# Shaping a minibinder against an aldehyde-activating protein

The target was an aldehyde-activating protein from Alphaproteobacteria, possibly a single domain of it. Its binding site spanned several strands, the surrounding loops and a small stretch of helix.

Target sequence: MASGGCLCGAVRFRVEAELRDPIACHCKQCRQQSGHFFSAVPAPKTALHFERDDGLRWYRHTDTAMRGFCGECGSSLFWRGDEGPGVMVAMGALDDTGDMKLCGHYWVDFMGDYYDIDDGLPHHEGLTT

The starting design, a helical minibinder of 92 residues: GKEEEIKIYEEFIKIAEKILNSNDPEEIRKLKIQLQYLLFENLEIDDQAYNLLFLYEEVKDQVSLPEAIKAILKVLKKAKEKVEEALEEENQ

In silico complex, binder last:
Amino acid sequence: MASGGCLCGAVRFRVEAELRDPIACHCKQCRQQSGHFFSAVPAPKTALHFERDDGLRWYRHTDTAMRGFCGECGSSLFWRGDEGPGVMVAMGALDDTGDMKLCGHYWVDFMGDYYDIDDGLPHHEGLTT
Amino acid sequence: GKEEEIKIYEEFIKIAEKILNSNDPEEIRKLKIQLQYLLFENLEIDDQAYNLLFLYEEVKDQVSLPEAIKAILKVLKKAKEKVEEALEEENQ
Repeated sequence: MASGGCLCGAVRFRVEAELRDPIACHCKQCRQQSGHFFSAVPAPKTALHFERDDGLRWYRHTDTAMRGFCGECGSSLFWRGDEGPGVMVAMGALDDTGDMKLCGHYWVDFMGDYYDIDDGLPHHEGLTT
Repeated sequence: GKEEEIKIYEEFIKIAEKILNSNDPEEIRKLKIQLQYLLFENLEIDDQAYNLLFLYEEVKDQVSLPEAIKAILKVLKKAKEKVEEALEEENQ
């Protein structure tokens, strides 16, 4: 079980599930919305509960997915497909991450040119050599 | 056990291959959803394929679904081979 929220407190939530180690997505959309790669952990949609949602807004970037953020302070909080069981919860929004550690990098072909990854973690992508 | 994991991987692969072989957009959409749920239900066995498929929506302007599914198949087949090798070693 974990808890979290946005910077200003207008969004507060808990996740009633045991969370796995987080991943980082390096896609351009993630970088534009979050200000850098998006580090998040998947959770069941049914495990996400809100104690406050006054500031919660959803931006529909594609016809199949939405990004959750706080409309008061701008904090990036969630990424969610319309269909399917999971929601990504931003690591920066969690109050206490315990022993969780970043475990892998995804879509690294789309990294910004302003940084390197030298942490020795796995890189997962499909499509360019 | 490992025999059950292999069967689960075979089901992942079967659905992914159906997506690649389909020309019907509605069938492809339904198969993608089916794969998402099956992978999510089995994250303790394999989380790489789930994360690739889940995050595909972030790159779909630049990556076609067939390209993404081929990458996912590569991951799934490699993971299944590792389980098969481990099972063979147990039986020796």

All structures here were modeled, so every effect on binding is a prediction rather than a measurement. A script chose the mutations and applied them to the best design so far, and only improvements were carried forward.

## Helix 3 and its neighbors

The first candidate carried L55R. The binder's Leu55 lay against target Cys25, Tyr106 and Trp107, with a backbone hydrogen bond to the tryptophan. For predicted binding, the mutation was highly detrimental. No reliable bound arrangement emerged, probably because this nonpolar patch could not accommodate a charge.

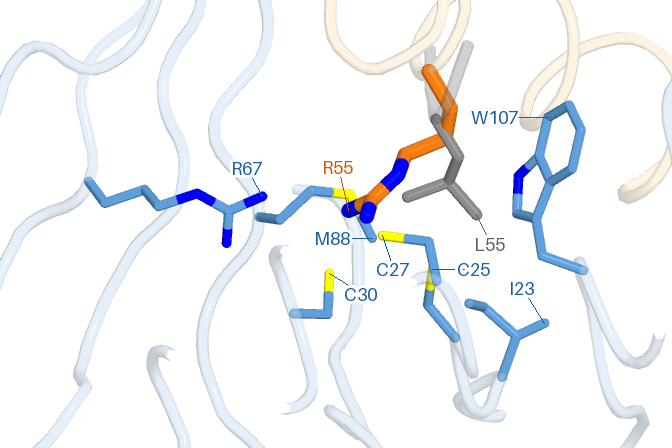
L55R near target Cys25, Met88 and Trp107, with the old side chain gray, the new one orange and target residues blue. These views use one predicted model apiece and draw its polar contacts as dashes; the text follows the consensus of the predictions, so the two can differ.

E58D shortened a binder glutamate that touched target Cys27 and Cys30, formed a salt bridge with Arg67, and hydrogen-bonded to Trp79 and, through its backbone, Gln29. It made the binder stickier in the model and was kept. Aspartate preserved everything but the Cys30 contact, and may have held the same partners with less flexibility to lose.

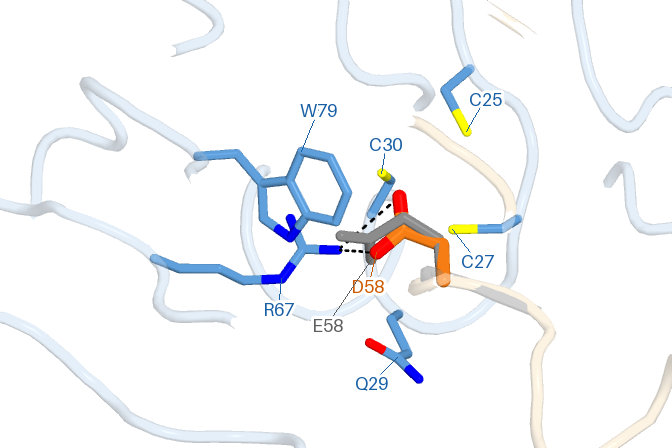
E58D among target Cys27, Gln29, Arg67 and Trp79.

Next came E57H, A71M and V75H. Binder Glu57 hydrogen-bonded to target Thr64 and touched Trp79, Ala71 met target Gly126, and Val75 had no steady partner. Against the best design so far, predicted binding was inferior. His57 rested on target Thr64, Ala65 and Trp79, and Met71 reached target Trp107. Binder positions 57 and 60 both lost their bonds to Thr64, a plausible cost.

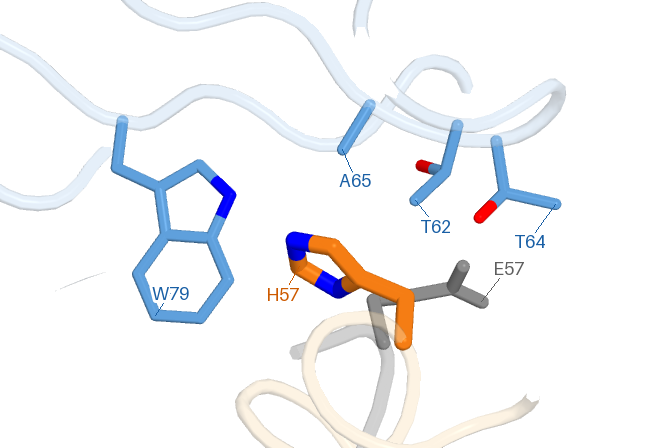
E57H beside target Thr64, Ala65 and Trp79.

D58Y and K60V replaced the aspartate paired with target Arg67 and a lysine that engaged target Thr62, Asp63 and Thr64. The pair was predicted to be detrimental. Tyr58 settled against target Phe38, Trp79 and Met88, while Val60 found no lasting contact. The new packing apparently could not repay the lost salt bridges.

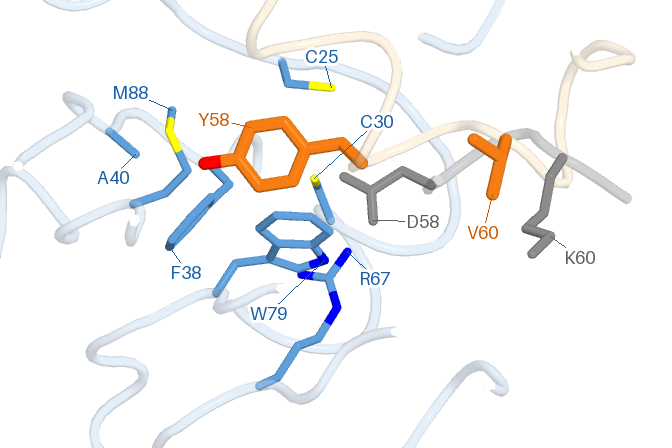
D58Y and K60V with target Phe38, Arg67, Trp79 and Met88.

Q36R, D58S and A71K changed a glutamine grazing target residues 83 to 85, the aspartate at target Arg67, and the alanine on target Gly126. They left the binder far less sticky in the model, with no dependable placement. Removing an acid while adding positive charges may have been responsible, though no mutation was isolated.

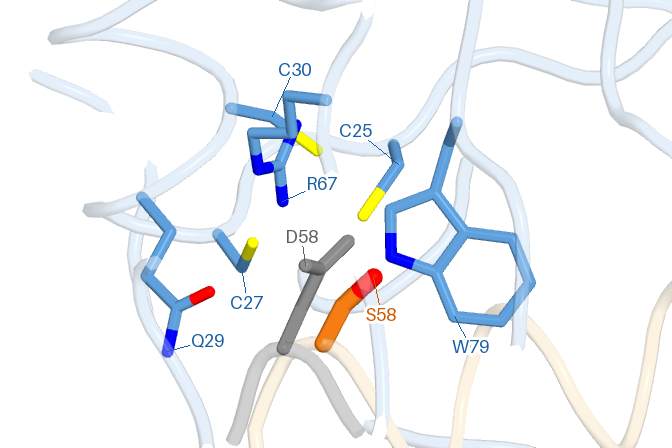
D58S near target Gln29, Arg67 and Trp79.

F54Y, V59L and K60R followed. Binder Phe54 covered target Trp79 and residues 86 to 88, Val59 touched target Trp107 and Phe110, and Lys60 paired with target Asp63. Computed binding was far inferior. Tyr54 bonded to the backbone of target Gly81 and Gly86, and Leu59 added target Cys27. However, Arg60 lacked the salt bridge and binder Leu55 lost its bond to Trp107, so the larger side chains may have disturbed the fit.

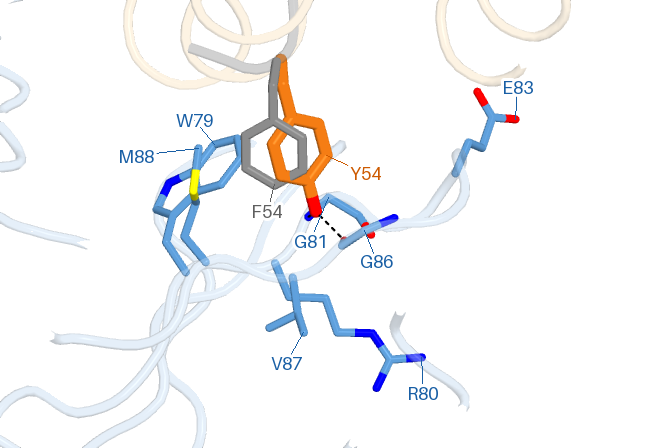
F54Y among target Trp79, Gly81, Gly86 and Met88.

E57I, on its own, replaced the glutamate that bonded to target Thr64 and leaned on Trp79. It was predicted to be severely detrimental, and the binder could not be placed with confidence. Isoleucine's side chain cannot hydrogen-bond and suits helices less well. Together with the histidine candidate, this suggested that the bond to Thr64 mattered.

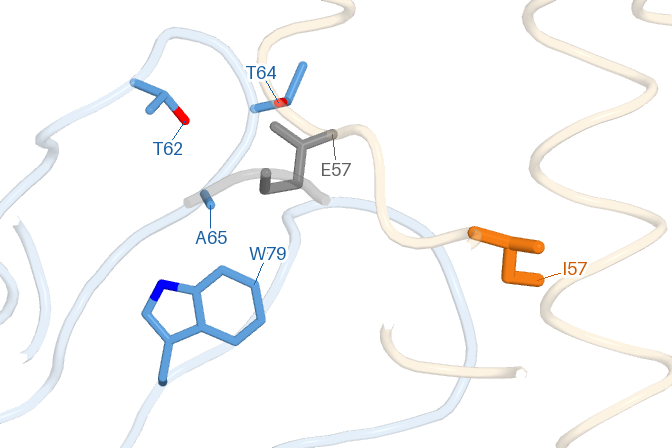
E57I laid onto the earlier design's pose, beside target Thr64 and Trp79.

## The flanks of the interface

L43M and L52I altered leucines that contacted target Arg20 and Tyr106, respectively. The modeled binder was about as sticky as before, so neither was kept. Met43 retained the Arg20 contacts and Ile52 added target Trp107. Both positions seemed to tolerate a similar nonpolar side chain.

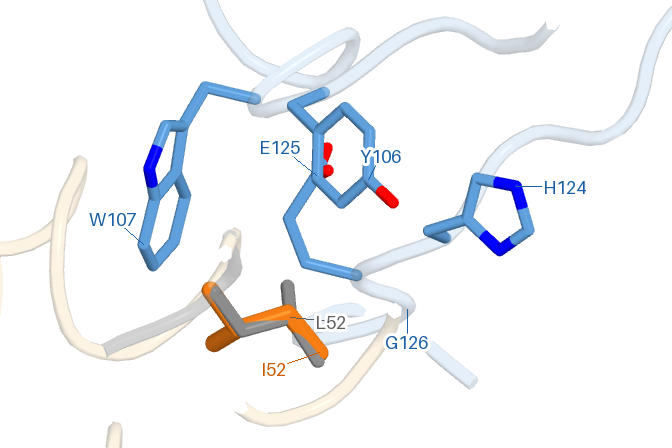
L52I beside target Tyr106 and Trp107.

Another candidate combined Y37V, F40W and Q48L. Binder Tyr37 lay on target Gly84 and Pro85, Phe40 on target Ala43, Pro44, Pro85 and Gly86, and Gln48 hydrogen-bonded to target His124. Predicted binding fell below the best design so far. Trp40 kept its predecessor's partners, but Val37 only brushed Pro85 and Leu48 packed without the bond. Either loss could have contributed.

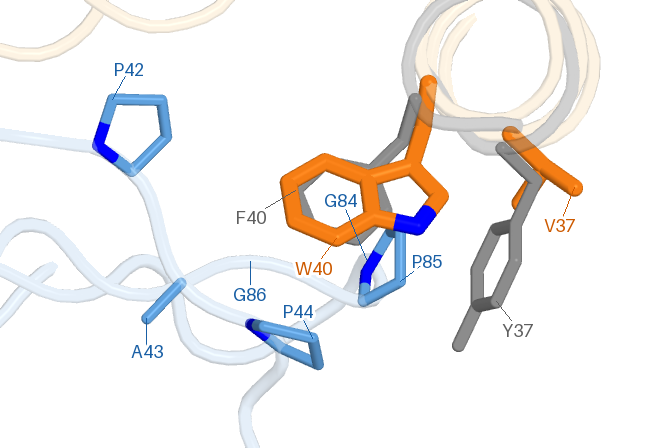
F40W and Y37V near target Pro44, Gly84 and Pro85.

I33Y, Y37W and L52Y enlarged residues resting on the target's Glu83, Gly84 and Pro85, and Tyr106, respectively. The computed effect was detrimental. Yet those contacts survived, and Tyr52 gained hydrogen bonds to the backbone of target His124, Glu125 and Gly126. The contacts did not explain this result.

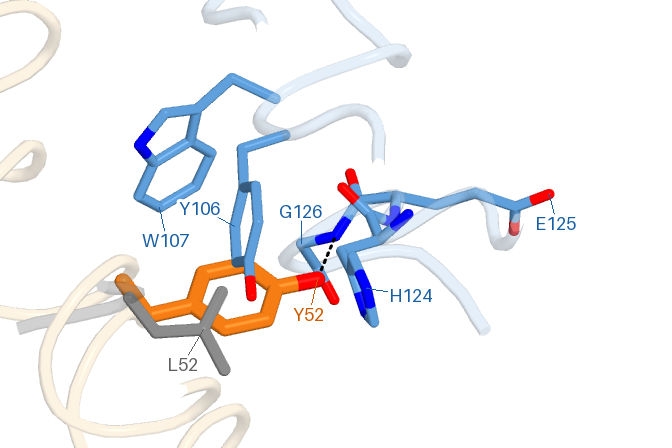
L52Y with target Tyr106, His124, Glu125 and Gly126.

K74Q changed a helix 4 lysine that had no steady contact with the target. Predicted binding hardly moved, and the mutation was dropped. Glutamine found no partner either, probably explaining the indifference.

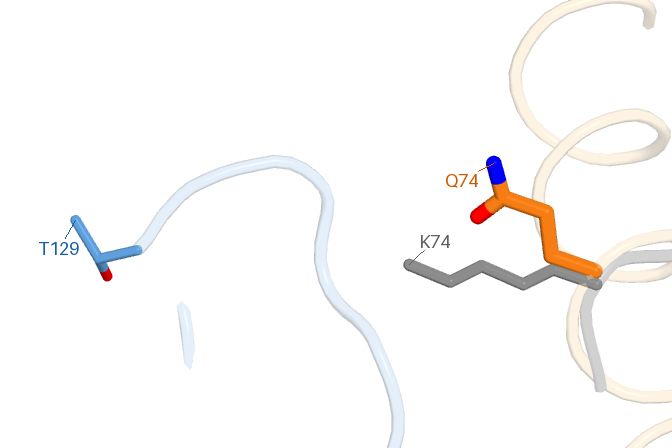
K74Q near target Thr129.

D47S and A71N replaced an aspartate salt-bridged to target Arg20 and the alanine on target Gly126. Predicted binding was superior, and both were carried forward. Asn71 bonded to the backbone of target Glu125 and touched Gly126 and Thr128. Ser47 only grazed the target, and binder Leu43 also let go of Arg20. A better grip on the target's terminal loop may have outweighed those losses.

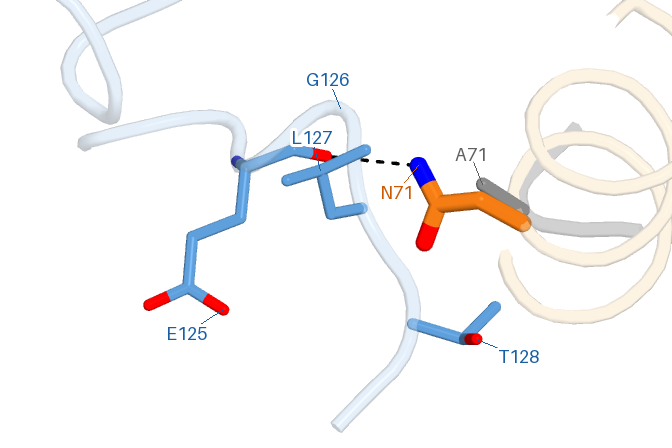
A71N beside target Glu125, Gly126 and Thr128.

## The middle of the site

L39V came with two reversions, D58E and N71A. Binder Leu39 had no regular partner, Asp58 engaged target Gln29, Arg67 and Trp79, and Asn71 held the terminal loop. The combination was detrimental to modeled binding. Glu58 kept the Arg67 salt bridge, but hydrogen bonds to target Gln29, His124 and Glu125 disappeared, which likely contributed.

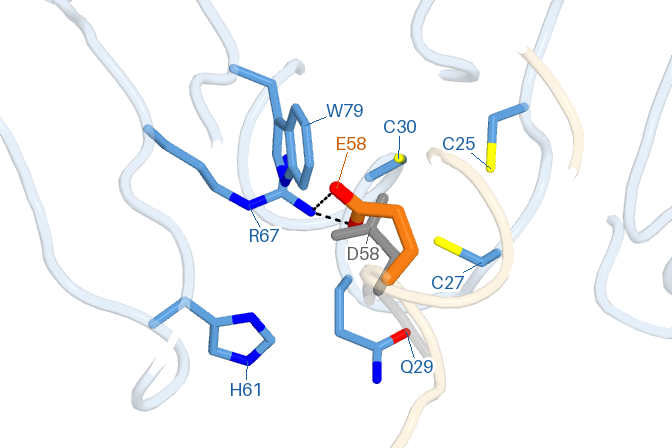
D58E among target Gln29, Cys30, Arg67 and Trp79.

N51V and V63S changed an asparagine bonded to target Tyr106 and a valine nestled against target Trp107, Phe110 and Leu127. They made the binder much less sticky in the prediction, which gave no convincing complex. Losing the hydrogen bond, the nonpolar packing or both could have been the cause.

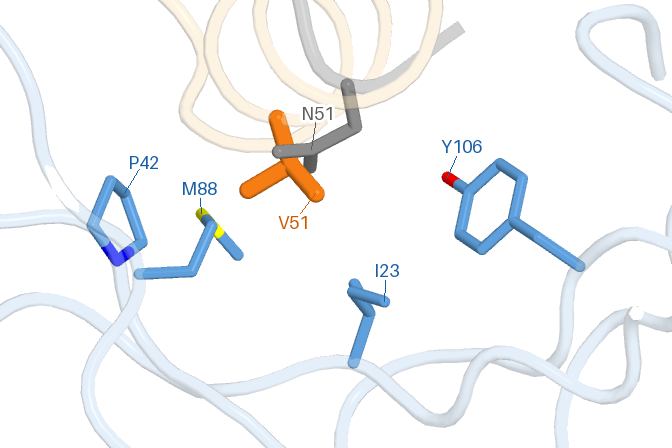
N51V near target Ile23, Pro42, Met88 and Tyr106.

N51F, F54D and K82E replaced that same asparagine, the phenylalanine over target Trp79 and Met88, and a lysine with no steady contact. Predicted binding surpassed the best design so far, and all three were kept. Phe51 spread across target Ile23, Pro42, Met88 and Tyr106, while Asp54 touched only target Trp79. Binder Leu52 took over the backbone bond to target Trp107 from Leu55. An aromatic ring may have filled the nonpolar surface better from position 51, although the mutations were not separated.

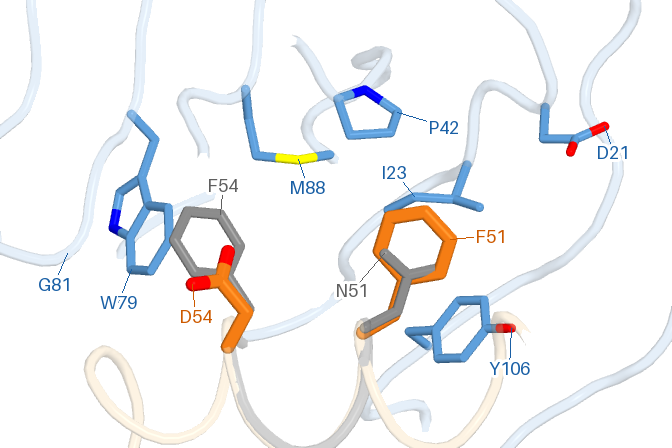
N51F and F54D with target Ile23, Pro42, Trp79, Met88 and Tyr106.

## Helix 2 and the target's Pro85 loop

R29L and Y37R swapped out an arginine salt-bridged to target Glu83 and the tyrosine on target Gly84 and Pro85. For predicted binding, this was detrimental. Both new side chains merely skimmed the loop, suggesting that the charge pair, the flat ring or both had been useful.

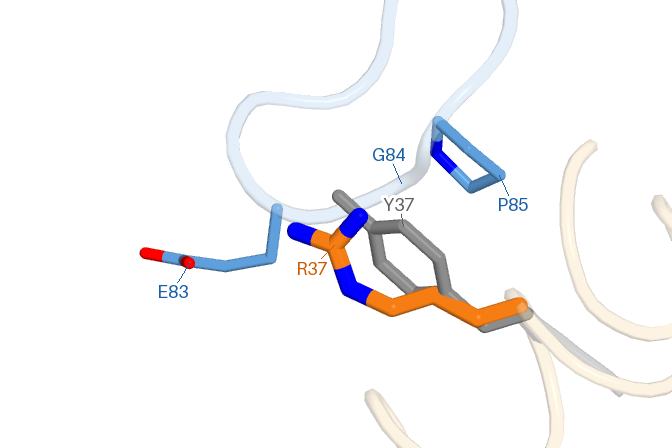
Y37R beside target Glu83, Gly84 and Pro85.

F40M replaced the ring lying on target Pro44, Pro85 and Gly86. It rendered the modeled binder less sticky. Methionine kept only Pro85, and binder Leu52 lost its hold on target Trp107. Aromatic rings stack well on prolines, and a flexible chain probably could not match that fit.

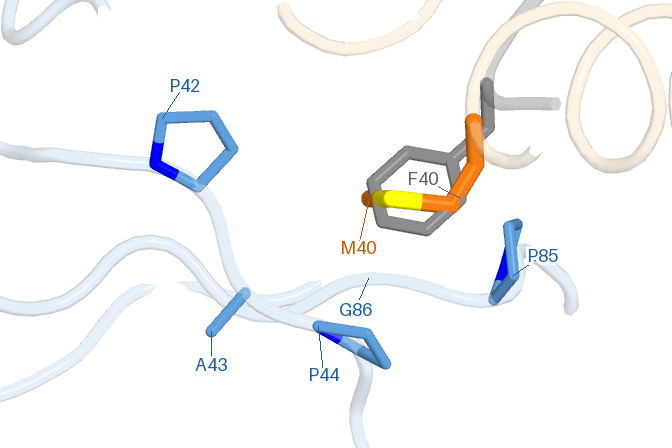
F40M near target Pro44, Pro85 and Gly86.

## Helix 3 and the target's aromatic residues

Q48W and Y56W changed the glutamine bonded to target His124 and a tyrosine resting on target Trp107. Computed binding was inferior to that of the best design so far. Trp48 touched target Pro122 and His124, and Trp56 stayed on Trp107. Hydrogen bonds to target His124, Trp107 and Gly126 were lost, perhaps because the extra bulk shifted the binder.

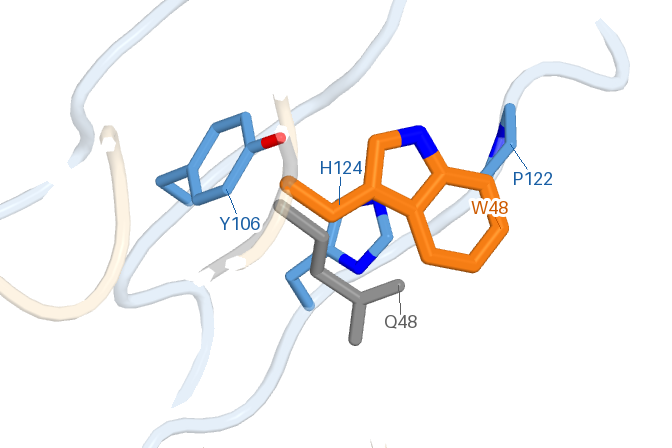
Q48W with target Tyr106, Pro122 and His124.

D54F, D58E and N71A restored starting residues where binder Asp54 met target Trp79, Asp58 sat by target Gln29 and Arg67, and Asn71 bonded to the terminal loop. The predicted effect was strongly detrimental. Phe54 regained target Met88, but Glu58 lost target Cys27 and Gln29, and Ala71 made no bonds to the loop. This echoed the earlier joint reversal of positions 58 and 71, hinting that their contacts still mattered.

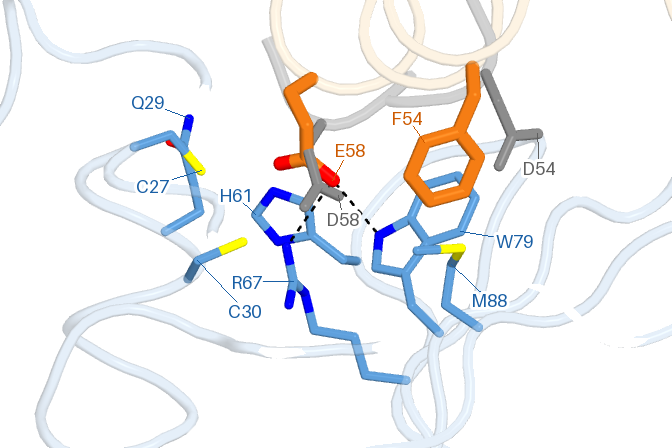
D58E and D54F among target Gln29, Arg67, Trp79 and Met88.

## What this target wants from a binder

The best design overall carried D47S, N51F, F54D, E58D, A71N and K82E. Its interface was modeled with confidence, and its predicted binding was far better than the starting design's.

Its sequence: GKEEEIKIYEEFIKIAEKILNSNDPEEIRKLKIQLQYLLFENLEIDSQAYFLLDLYEDVKDQVSLPEAIKNILKVLKKAKEEVEEALEEENQ

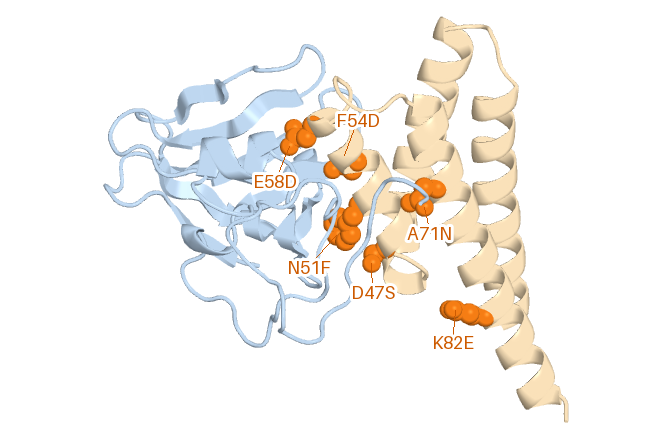
The whole final complex, with the target pale blue, the binder pale orange and side chains that differ from the start as orange spheres.

The predictions favored an interface centered on the binder's helix 3. Single mutations gave the clearest lessons: a nonpolar leucine at 55, a glutamate at 57 to bond with target Thr64, and a short acid at 58 facing target Arg67. On helix 2, they favored an aromatic ring at 40 against the target's prolines.

Grouped mutations gave more tentative support to phenylalanine at 51 alongside aspartate at 54, and to asparagine at 71, against the target's terminal loop, alongside serine at 47. They also argued for keeping the binder's Arg29 and Lys60 opposite target acids, its Gln48 for hydrogen bonding, and its Tyr37 and Val63 for packing.

The models disfavored a positive charge at 55, a nonpolar branched residue at 57, and combinations that removed the acid at 58. Extra bulk was no shortcut, since several candidates gained contacts and were still predicted to bind less well.